The target was the ferric uptake regulator from Actinomycetes.

Target sequence: MASQWGAAQLREWLLAALDDTDGTLTTAELRDYVQRRANRAGKDTVIESVYRNLTMLERRGDVARRPGPGRDAHWAAATPRSARDRTA

Starting nanobody, numbered sequentially along its chain: QVQLVESGGGVVQPGRSLRLSCAASGFTGDVREIGWYRQAPGKQRELVASILLIIGRINYADSVKGRFTISRDNSKNTMYLQMNSLKPEDTAVYYCATKVRDGGEKYTYWGQGTQVTVSS

Predicted complex (target, then binder):
Amino acid sequence: MASQWGAAQLREWLLAALDDTDGTLTTAELRDYVQRRANRAGKDTVIESVYRNLTMLERRGDVARRPGPGRDAHWAAATPRSARDRTA
Amino acid sequence: QVQLVESGGGVVQPGRSLRLSCAASGFTGDVREIGWYRQAPGKQRELVASILLIIGRINYADSVKGRFTISRDNSKNTMYLQMNSLKPEDTAVYYCATKVRDGGEKYTYWGQGTQVTVSS
Repeated sequence: MASQWGAAQLREWLLAALDDTDGTLTTAELRDYVQRRANRAGKDTVIESVYRNLTMLERRGDVARRPGPGRDAHWAAATPRSARDRTA
Repeated sequence: QVQLVESGGGVVQPGRSLRLSCAASGFTGDVREIGWYRQAPGKQRELVASILLIIGRINYADSVKGRFTISRDNSKNTMYLQMNSLKPEDTAVYYCATKVRDGGEKYTYWGQGTQVTVSS
């Protein structure tokens, strides 16, 4: 069972992934992303824990469920930040 | 001093191929997505192909699926767009774009563009 500190870190990673994405990510895509980050940090993450934390973020108003294909839930940041354009 | 340098554009006949390159340097922060966009005369800029780097998902516009391939070479900080079976409708200025997070802000960096003209 992940500690409360571990769950807070997981939610931060989920929010960062969604905030940096134009569009949506599925629960499975988010699990794969956080699993790779957790492996570098020596932690384990399971798909049920990711879904539970996404529903908690949804209850907080930080993420939103969106329609999409397949059985898996699709998620987006509730208030996406606009990117600023720069000419290289 | 972010730099995105496109190359590989030109004038070609329908049915031929071109390969665009985009060399990237000078980024600070986290590169989150890379891609190619195009703008034809009188039209809005549209996505052609992109890679969402955090999960490796590749997206293509429907009009180019099966003909164009986006790829990258991690060792050279270079991405490519292989454009096969070119059609006159592909005529546009093609832009390399890189989306980053830096200092808590999101930026999209655009290259200067390279012209692709498909005509007989």

All structures and effects on binding described here came from computation, not from experiments.

## Candidate 1: Arg101 to Lys

Arg101, in the binder's CDR3 loop, formed salt bridges with the target's Asp19 and Asp20. Changing it to Lys was predicted to enhance affinity greatly. Lys kept both bridges and, along with the binder's Ile54, gained packing against Asp20, although it lay near the target's like-charged Arg81. The shorter side chain probably fitted this acidic patch better. This candidate became the parent sequence, the best design so far and the basis for further changes.

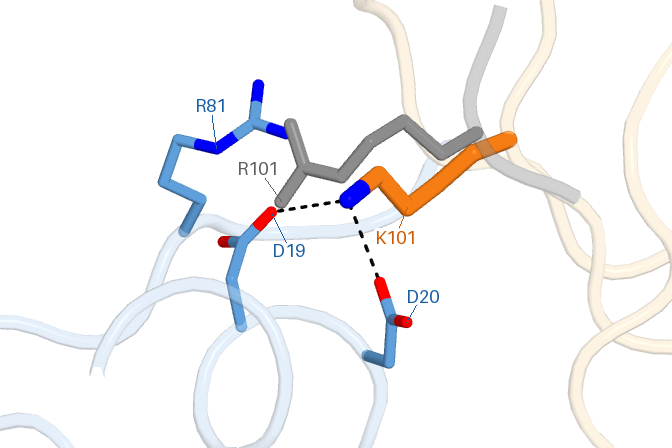
Arg101 (gray) to Lys (orange), with target Asp19, Asp20 and Arg81 (blue). Dashes in these pictures mark polar contacts in a single prediction; a bond that most other predictions lack is treated as absent in the text.

## Candidate 2: Arg32 to Ile

In CDR1, Arg32 lay against the target's Asp20 and formed a salt bridge with it. With Ile there, the binder was expected to bind about as tightly, and the change was not kept. Ile still touched Asp20, which suggested that the bridge was dispensable.

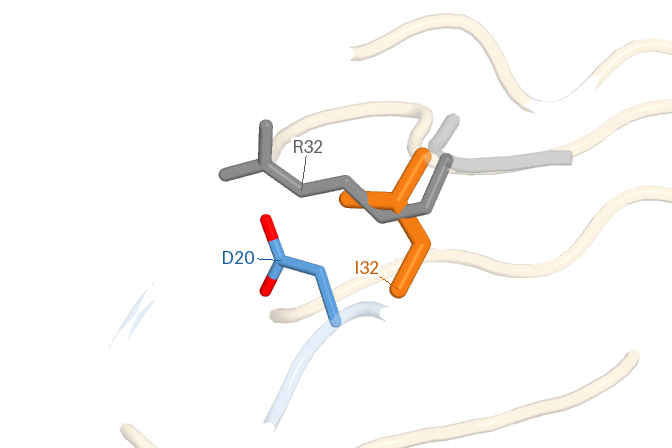
Arg32 to Ile, beside target Asp20.

## Candidate 3: Leu52 to Ile

Leu52, in CDR2, rested on the target's Thr21. The binder bearing Ile underperformed the parent sequence in the prediction. Ile also reached Thr21, but the binder's Ile54 lost contact with target Asp20. Branching nearer the backbone may have shifted the loop.

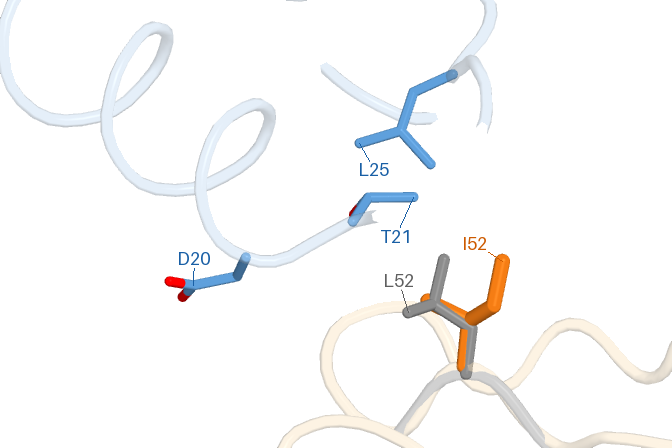
Leu52 to Ile, with target Asp20, Thr21 and Leu25.

## Candidate 4: Lys106 to Glu

Lys106 of CDR3 formed a salt bridge with the target's Asp22, hydrogen-bonded to its backbone at Asp19, Arg81 and Arg84, and touched its Arg81 and Ala83. The change to Glu was predicted to reduce affinity sharply. No reliable binding arrangement emerged, plausibly because a negative charge now faced acidic side chains and backbone oxygens.

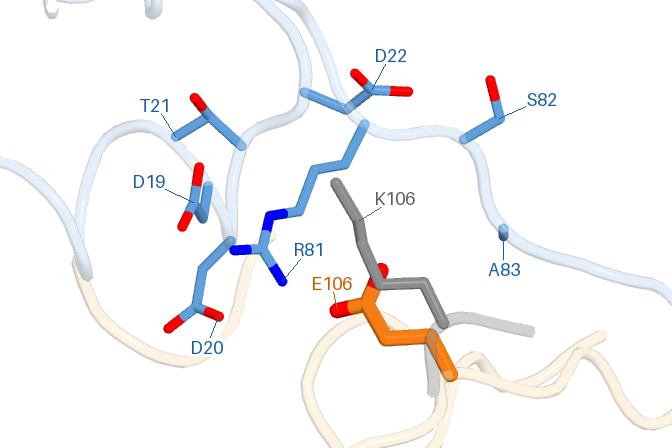
Lys106 to Glu, with target Asp19 through Asp22 and Arg81 through Ala83.

## Candidate 5: Lys101 to Ser

Lys101 bridged the target's Asp19 and Asp20. With Ser in its place, the binder was expected to bind far less tightly. Ser only grazed Asp20, and the binder's Ile54 also lost that contact. A short, neutral side chain apparently could not replace the two salt bridges.

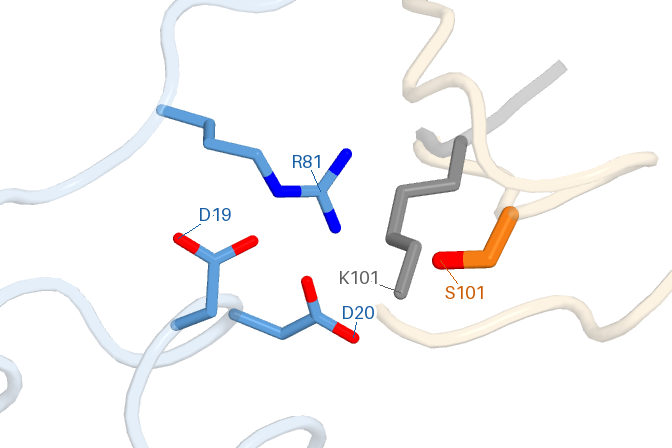
Lys101 to Ser, with target Asp19, Asp20 and Arg81.

## Candidate 6: Arg32 to Tyr

Arg32, paired with the target's Asp20, was next changed to Tyr. This binder was predicted to perform like the parent sequence, which was retained. The ring covered target Asp20, Thr21 and Asp22 and hydrogen-bonded to Asp22. The broader contact perhaps only made up for what Arg had supplied.

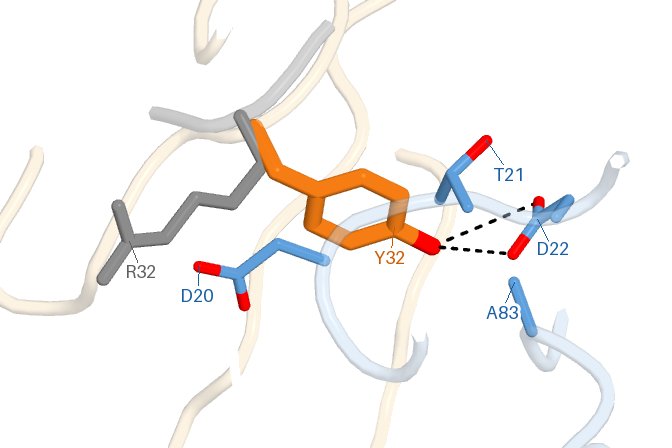
Arg32 to Tyr, with target Asp20, Thr21, Asp22 and Ala83.

## Candidate 7: Thr108 to Ser

Thr108, in CDR3, paired backbone to backbone with the target's Arg84 and Arg86. Compared with the parent sequence, Ser was predicted to reduce affinity. The same hydrogen bonds remained, so the contacts did not explain the loss. The beta-branched Thr may have better supported an extended strand.

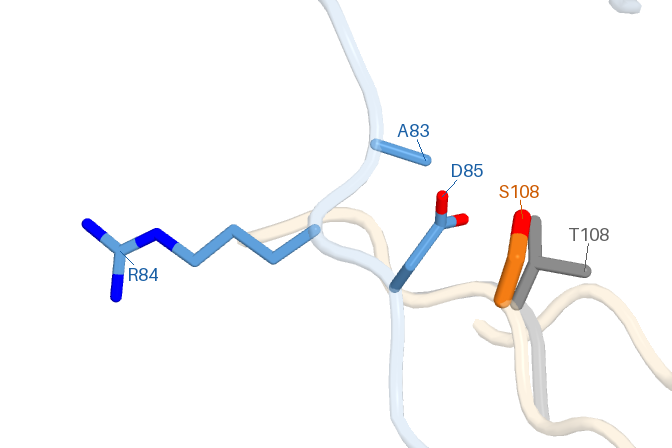
Thr108 to Ser, with target Ala83, Arg84 and Asp85.

## Candidate 8: Tyr107 to Gln

The binder's neighboring Tyr107 lay against target Arg84 and Arg86. With Gln there, binding was expected to be much weaker. The binder could no longer be placed with confidence. Aromatic rings stack well against arginine, and Gln probably offered no equivalent surface.

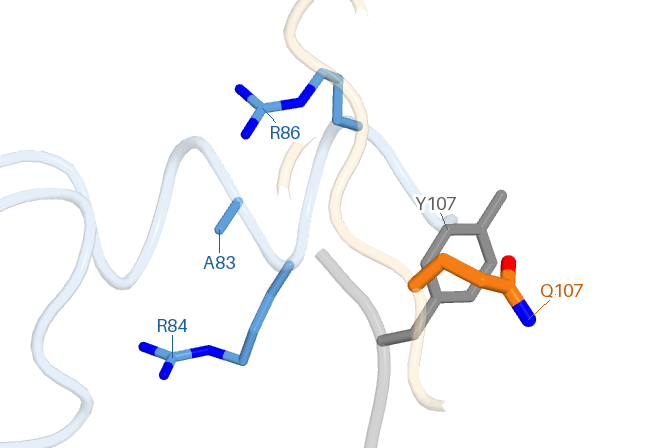
Tyr107 to Gln, with target Ala83, Arg84 and Arg86.

## Candidate 9: Arg32 to Lys

Lys replaced Arg32, the CDR1 partner of the target's Asp20. The resulting binder outperformed the parent sequence in the calculation and took its place. Lys made the same packing contact and salt bridge, leaving the gain unexplained. Since Ile and Tyr had matched Arg, the particular fit of Lys may have mattered more than charge alone.

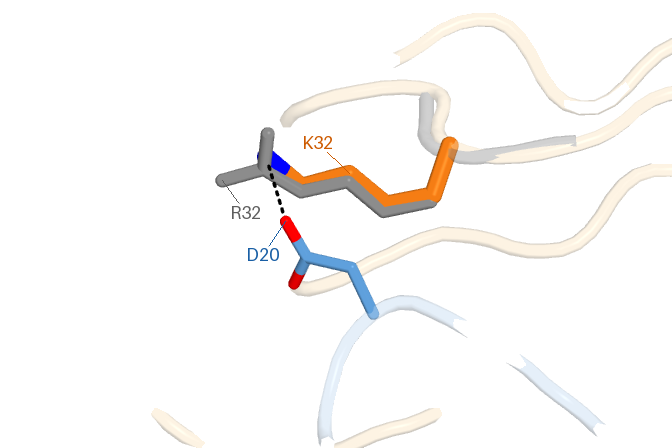
Arg32 to Lys, beside target Asp20.

## Candidate 10: Ile55 to Asn

Ile55 of CDR2 sat against Glu29 and Tyr33 on a target helix. Changing it to Asn was predicted to reduce affinity. Asn merely brushed target Glu29 and Arg36, and the binder's Ile54 and Lys106 lost some packing. This helix face seemed to prefer a nonpolar partner.

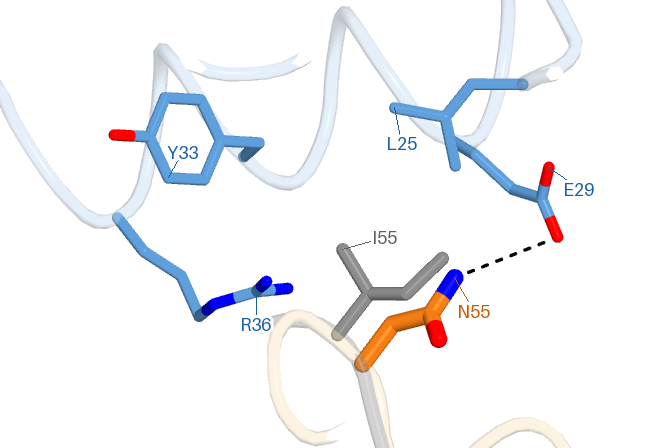
Ile55 to Asn, with target Leu25, Glu29, Tyr33 and Arg36.

## Candidate 11: Lys101 to Arg

Lys101 still bridged the target's Asp19 and Asp20. With Arg restored, the binder was expected to bind far less tightly. Both bridges survived, but binder Ile54 lost its packing against Asp20, as did binder Lys106 against Asp19. As in candidate 1, the bulkier Arg appeared to hinder a close fit.

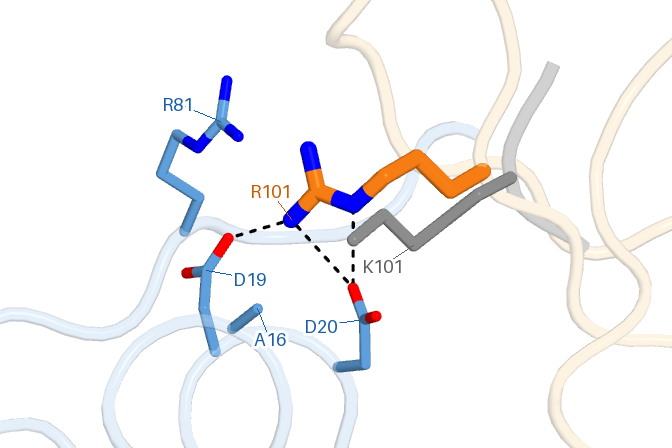
Lys101 to Arg, with target Ala16, Asp19, Asp20 and Arg81.

## Candidate 12: Lys106 to Tyr

In this parent sequence, Lys106 formed salt bridges with target Asp19 and Asp22, besides its bonds to the target backbone. The binder bearing Tyr was predicted to underperform by a wide margin. Tyr retained contact with target Ala83 and Arg84 and hydrogen-bonded to the backbone of Asp20, but made neither bridge. Together with the Glu result, this pointed to a need for positive charge.

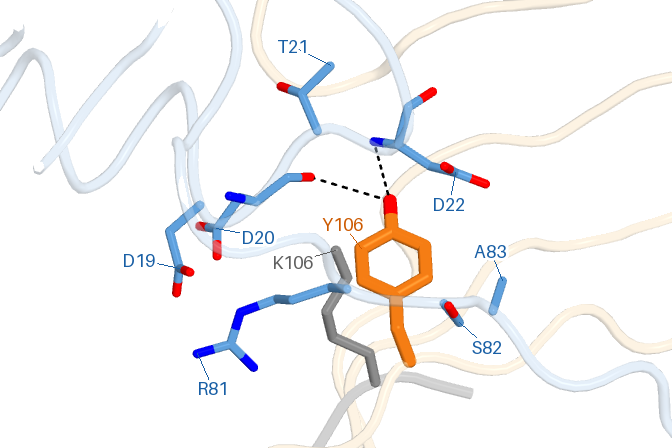
Lys106 to Tyr, with target Asp19 through Asp22 and Arg81 through Ala83.

## Candidate 13: Arg57 to Phe

Arg57, in CDR2, formed a salt bridge with target Glu29 and a hydrogen bond to the backbone of target Thr24. Phe was predicted to reduce affinity greatly. The ring touched Glu29 but made neither polar interaction, and rearranged packing elsewhere in CDR2 apparently could not compensate.

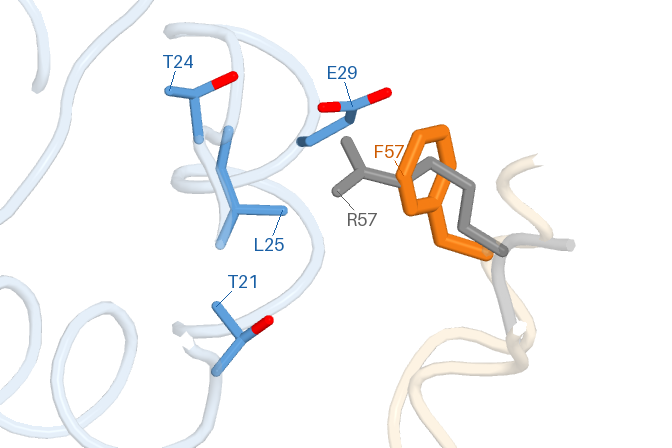
Arg57 to Phe, with target Thr21, Thr24, Leu25 and Glu29.

## Candidate 14: Thr108 to Asp

Thr108 held the target's Arg84 and Arg86 through backbone hydrogen bonds. With Asp, the binder was expected to bind much less tightly. Asp kept those bonds and touched target Ala83, but lay near target Asp85, against which the binder's Trp110 no longer packed. Charge repulsion was a likely cause.

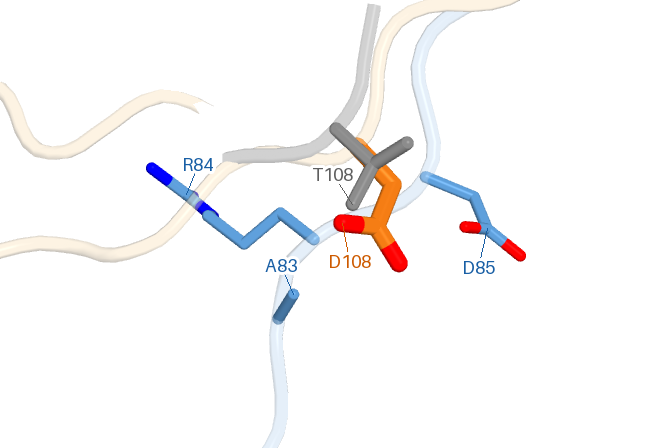
Thr108 to Asp, with target Ala83, Arg84 and Asp85.

## Candidate 15: Leu52 to Tyr

Leu52, which contacted the target's Thr21, was changed to Tyr. This binder fell below the parent sequence in the prediction. Tyr reached both Thr21 and Leu25 of the target, while binder Ile54 lost target Ala17 and Asp20. Like Ile, it may have disturbed how CDR2 sat.

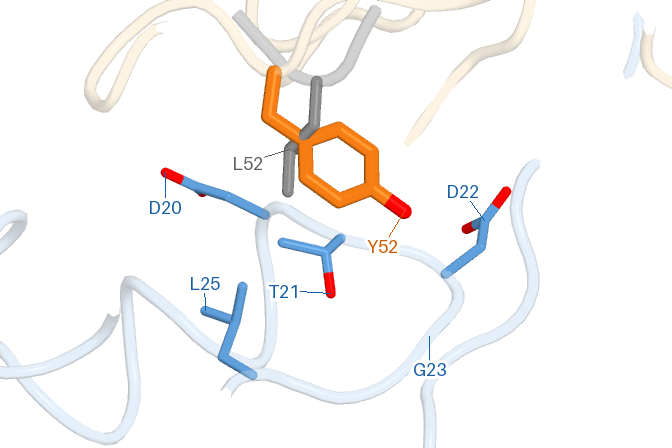
Leu52 to Tyr, with target Asp20 through Gly23 and Leu25.

## Candidate 16: Thr108 to Glu

Glu replaced Thr108, the backbone partner of target Arg84 and Arg86. The change was predicted to lower affinity steeply. The backbone pairing disappeared, Glu lay near target Asp22, and binder Leu4 left target Ala88. Again, a negative charge seemed poorly suited to these acidic surroundings.

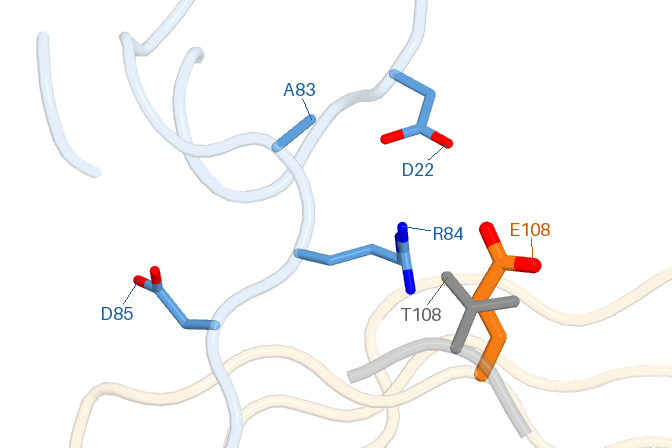
Thr108 to Glu, with target Asp22, Ala83, Arg84 and Asp85.

## Candidate 17: Arg57 to Lys

Arg57 engaged the target's Glu29 and Thr24. With Lys, the binder was expected to bind about as tightly, so Arg stayed. Lys reproduced both the salt bridge and the hydrogen bond, which probably explained why it was tolerated. Binder Ile54 lost target Ala17 and Asp20 here too, so losing those contacts did not always bring a net cost.

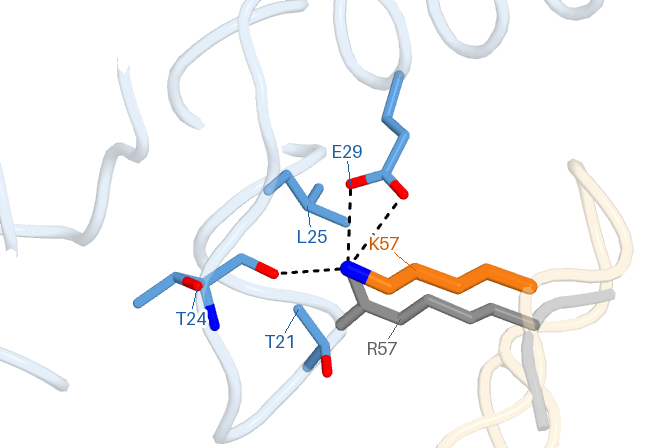
Arg57 to Lys, with target Thr21, Thr24, Leu25 and Glu29.

## Candidate 18: Gly56 to Asp

Gly56, in CDR2, had no persistent contact with the target. The binder bearing Asp was predicted to outperform the parent sequence, and the change was kept. Asp formed a salt bridge with target Arg36, which also gained a hydrogen bond to the binder's backbone at Ile55. The acid probably helped because here it faced a positive partner.

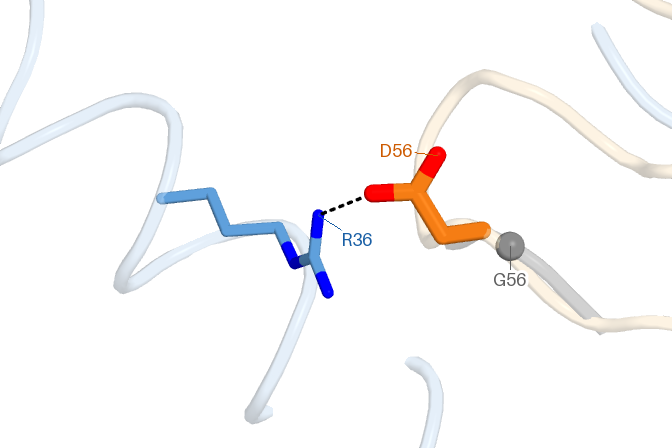
Gly56 to Asp, beside target Arg36.

## What the predictions favored

Candidate 18 was the best design overall. It combined Arg101 to Lys, Arg32 to Lys and Gly56 to Asp, had a confidently modelled interface, and was predicted to bind far better than the starting nanobody.

Final sequence: QVQLVESGGGVVQPGRSLRLSCAASGFTGDVKEIGWYRQAPGKQRELVASILLIIDRINYADSVKGRFTISRDNSKNTMYLQMNSLKPEDTAVYYCATKVKDGGEKYTYWGQGTQVTVSS

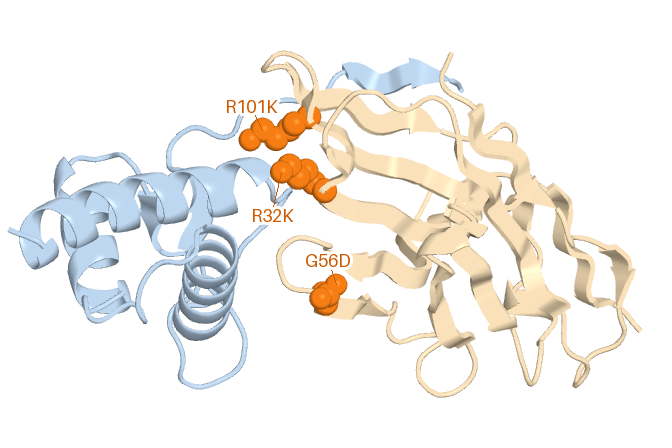
The final complex, with the target pale blue, the binder pale orange and the changed side chains as orange spheres.

Against the target's acidic Asp19, Asp20 and Asp22, the predictions favored Lys at binder positions 101 and 106 and, less strictly, at 32. The binder's Lys99 also met this patch but was never varied. Along the target's Arg84 to Ala88, they favored an aromatic Tyr107 and a backbone-paired Thr108 in the binder, beside its untested Tyr109 and Trp110. In CDR2, they favored Leu52, a nonpolar Ile55, an acid at 56 facing target Arg36, and Arg or Lys at 57 facing target Glu29.

The binder changes to avoid most, by prediction, were acids at 106 or 108, Arg at 101, loss of the positive charge at 57, 101 or 106, and loss of the ring at 107.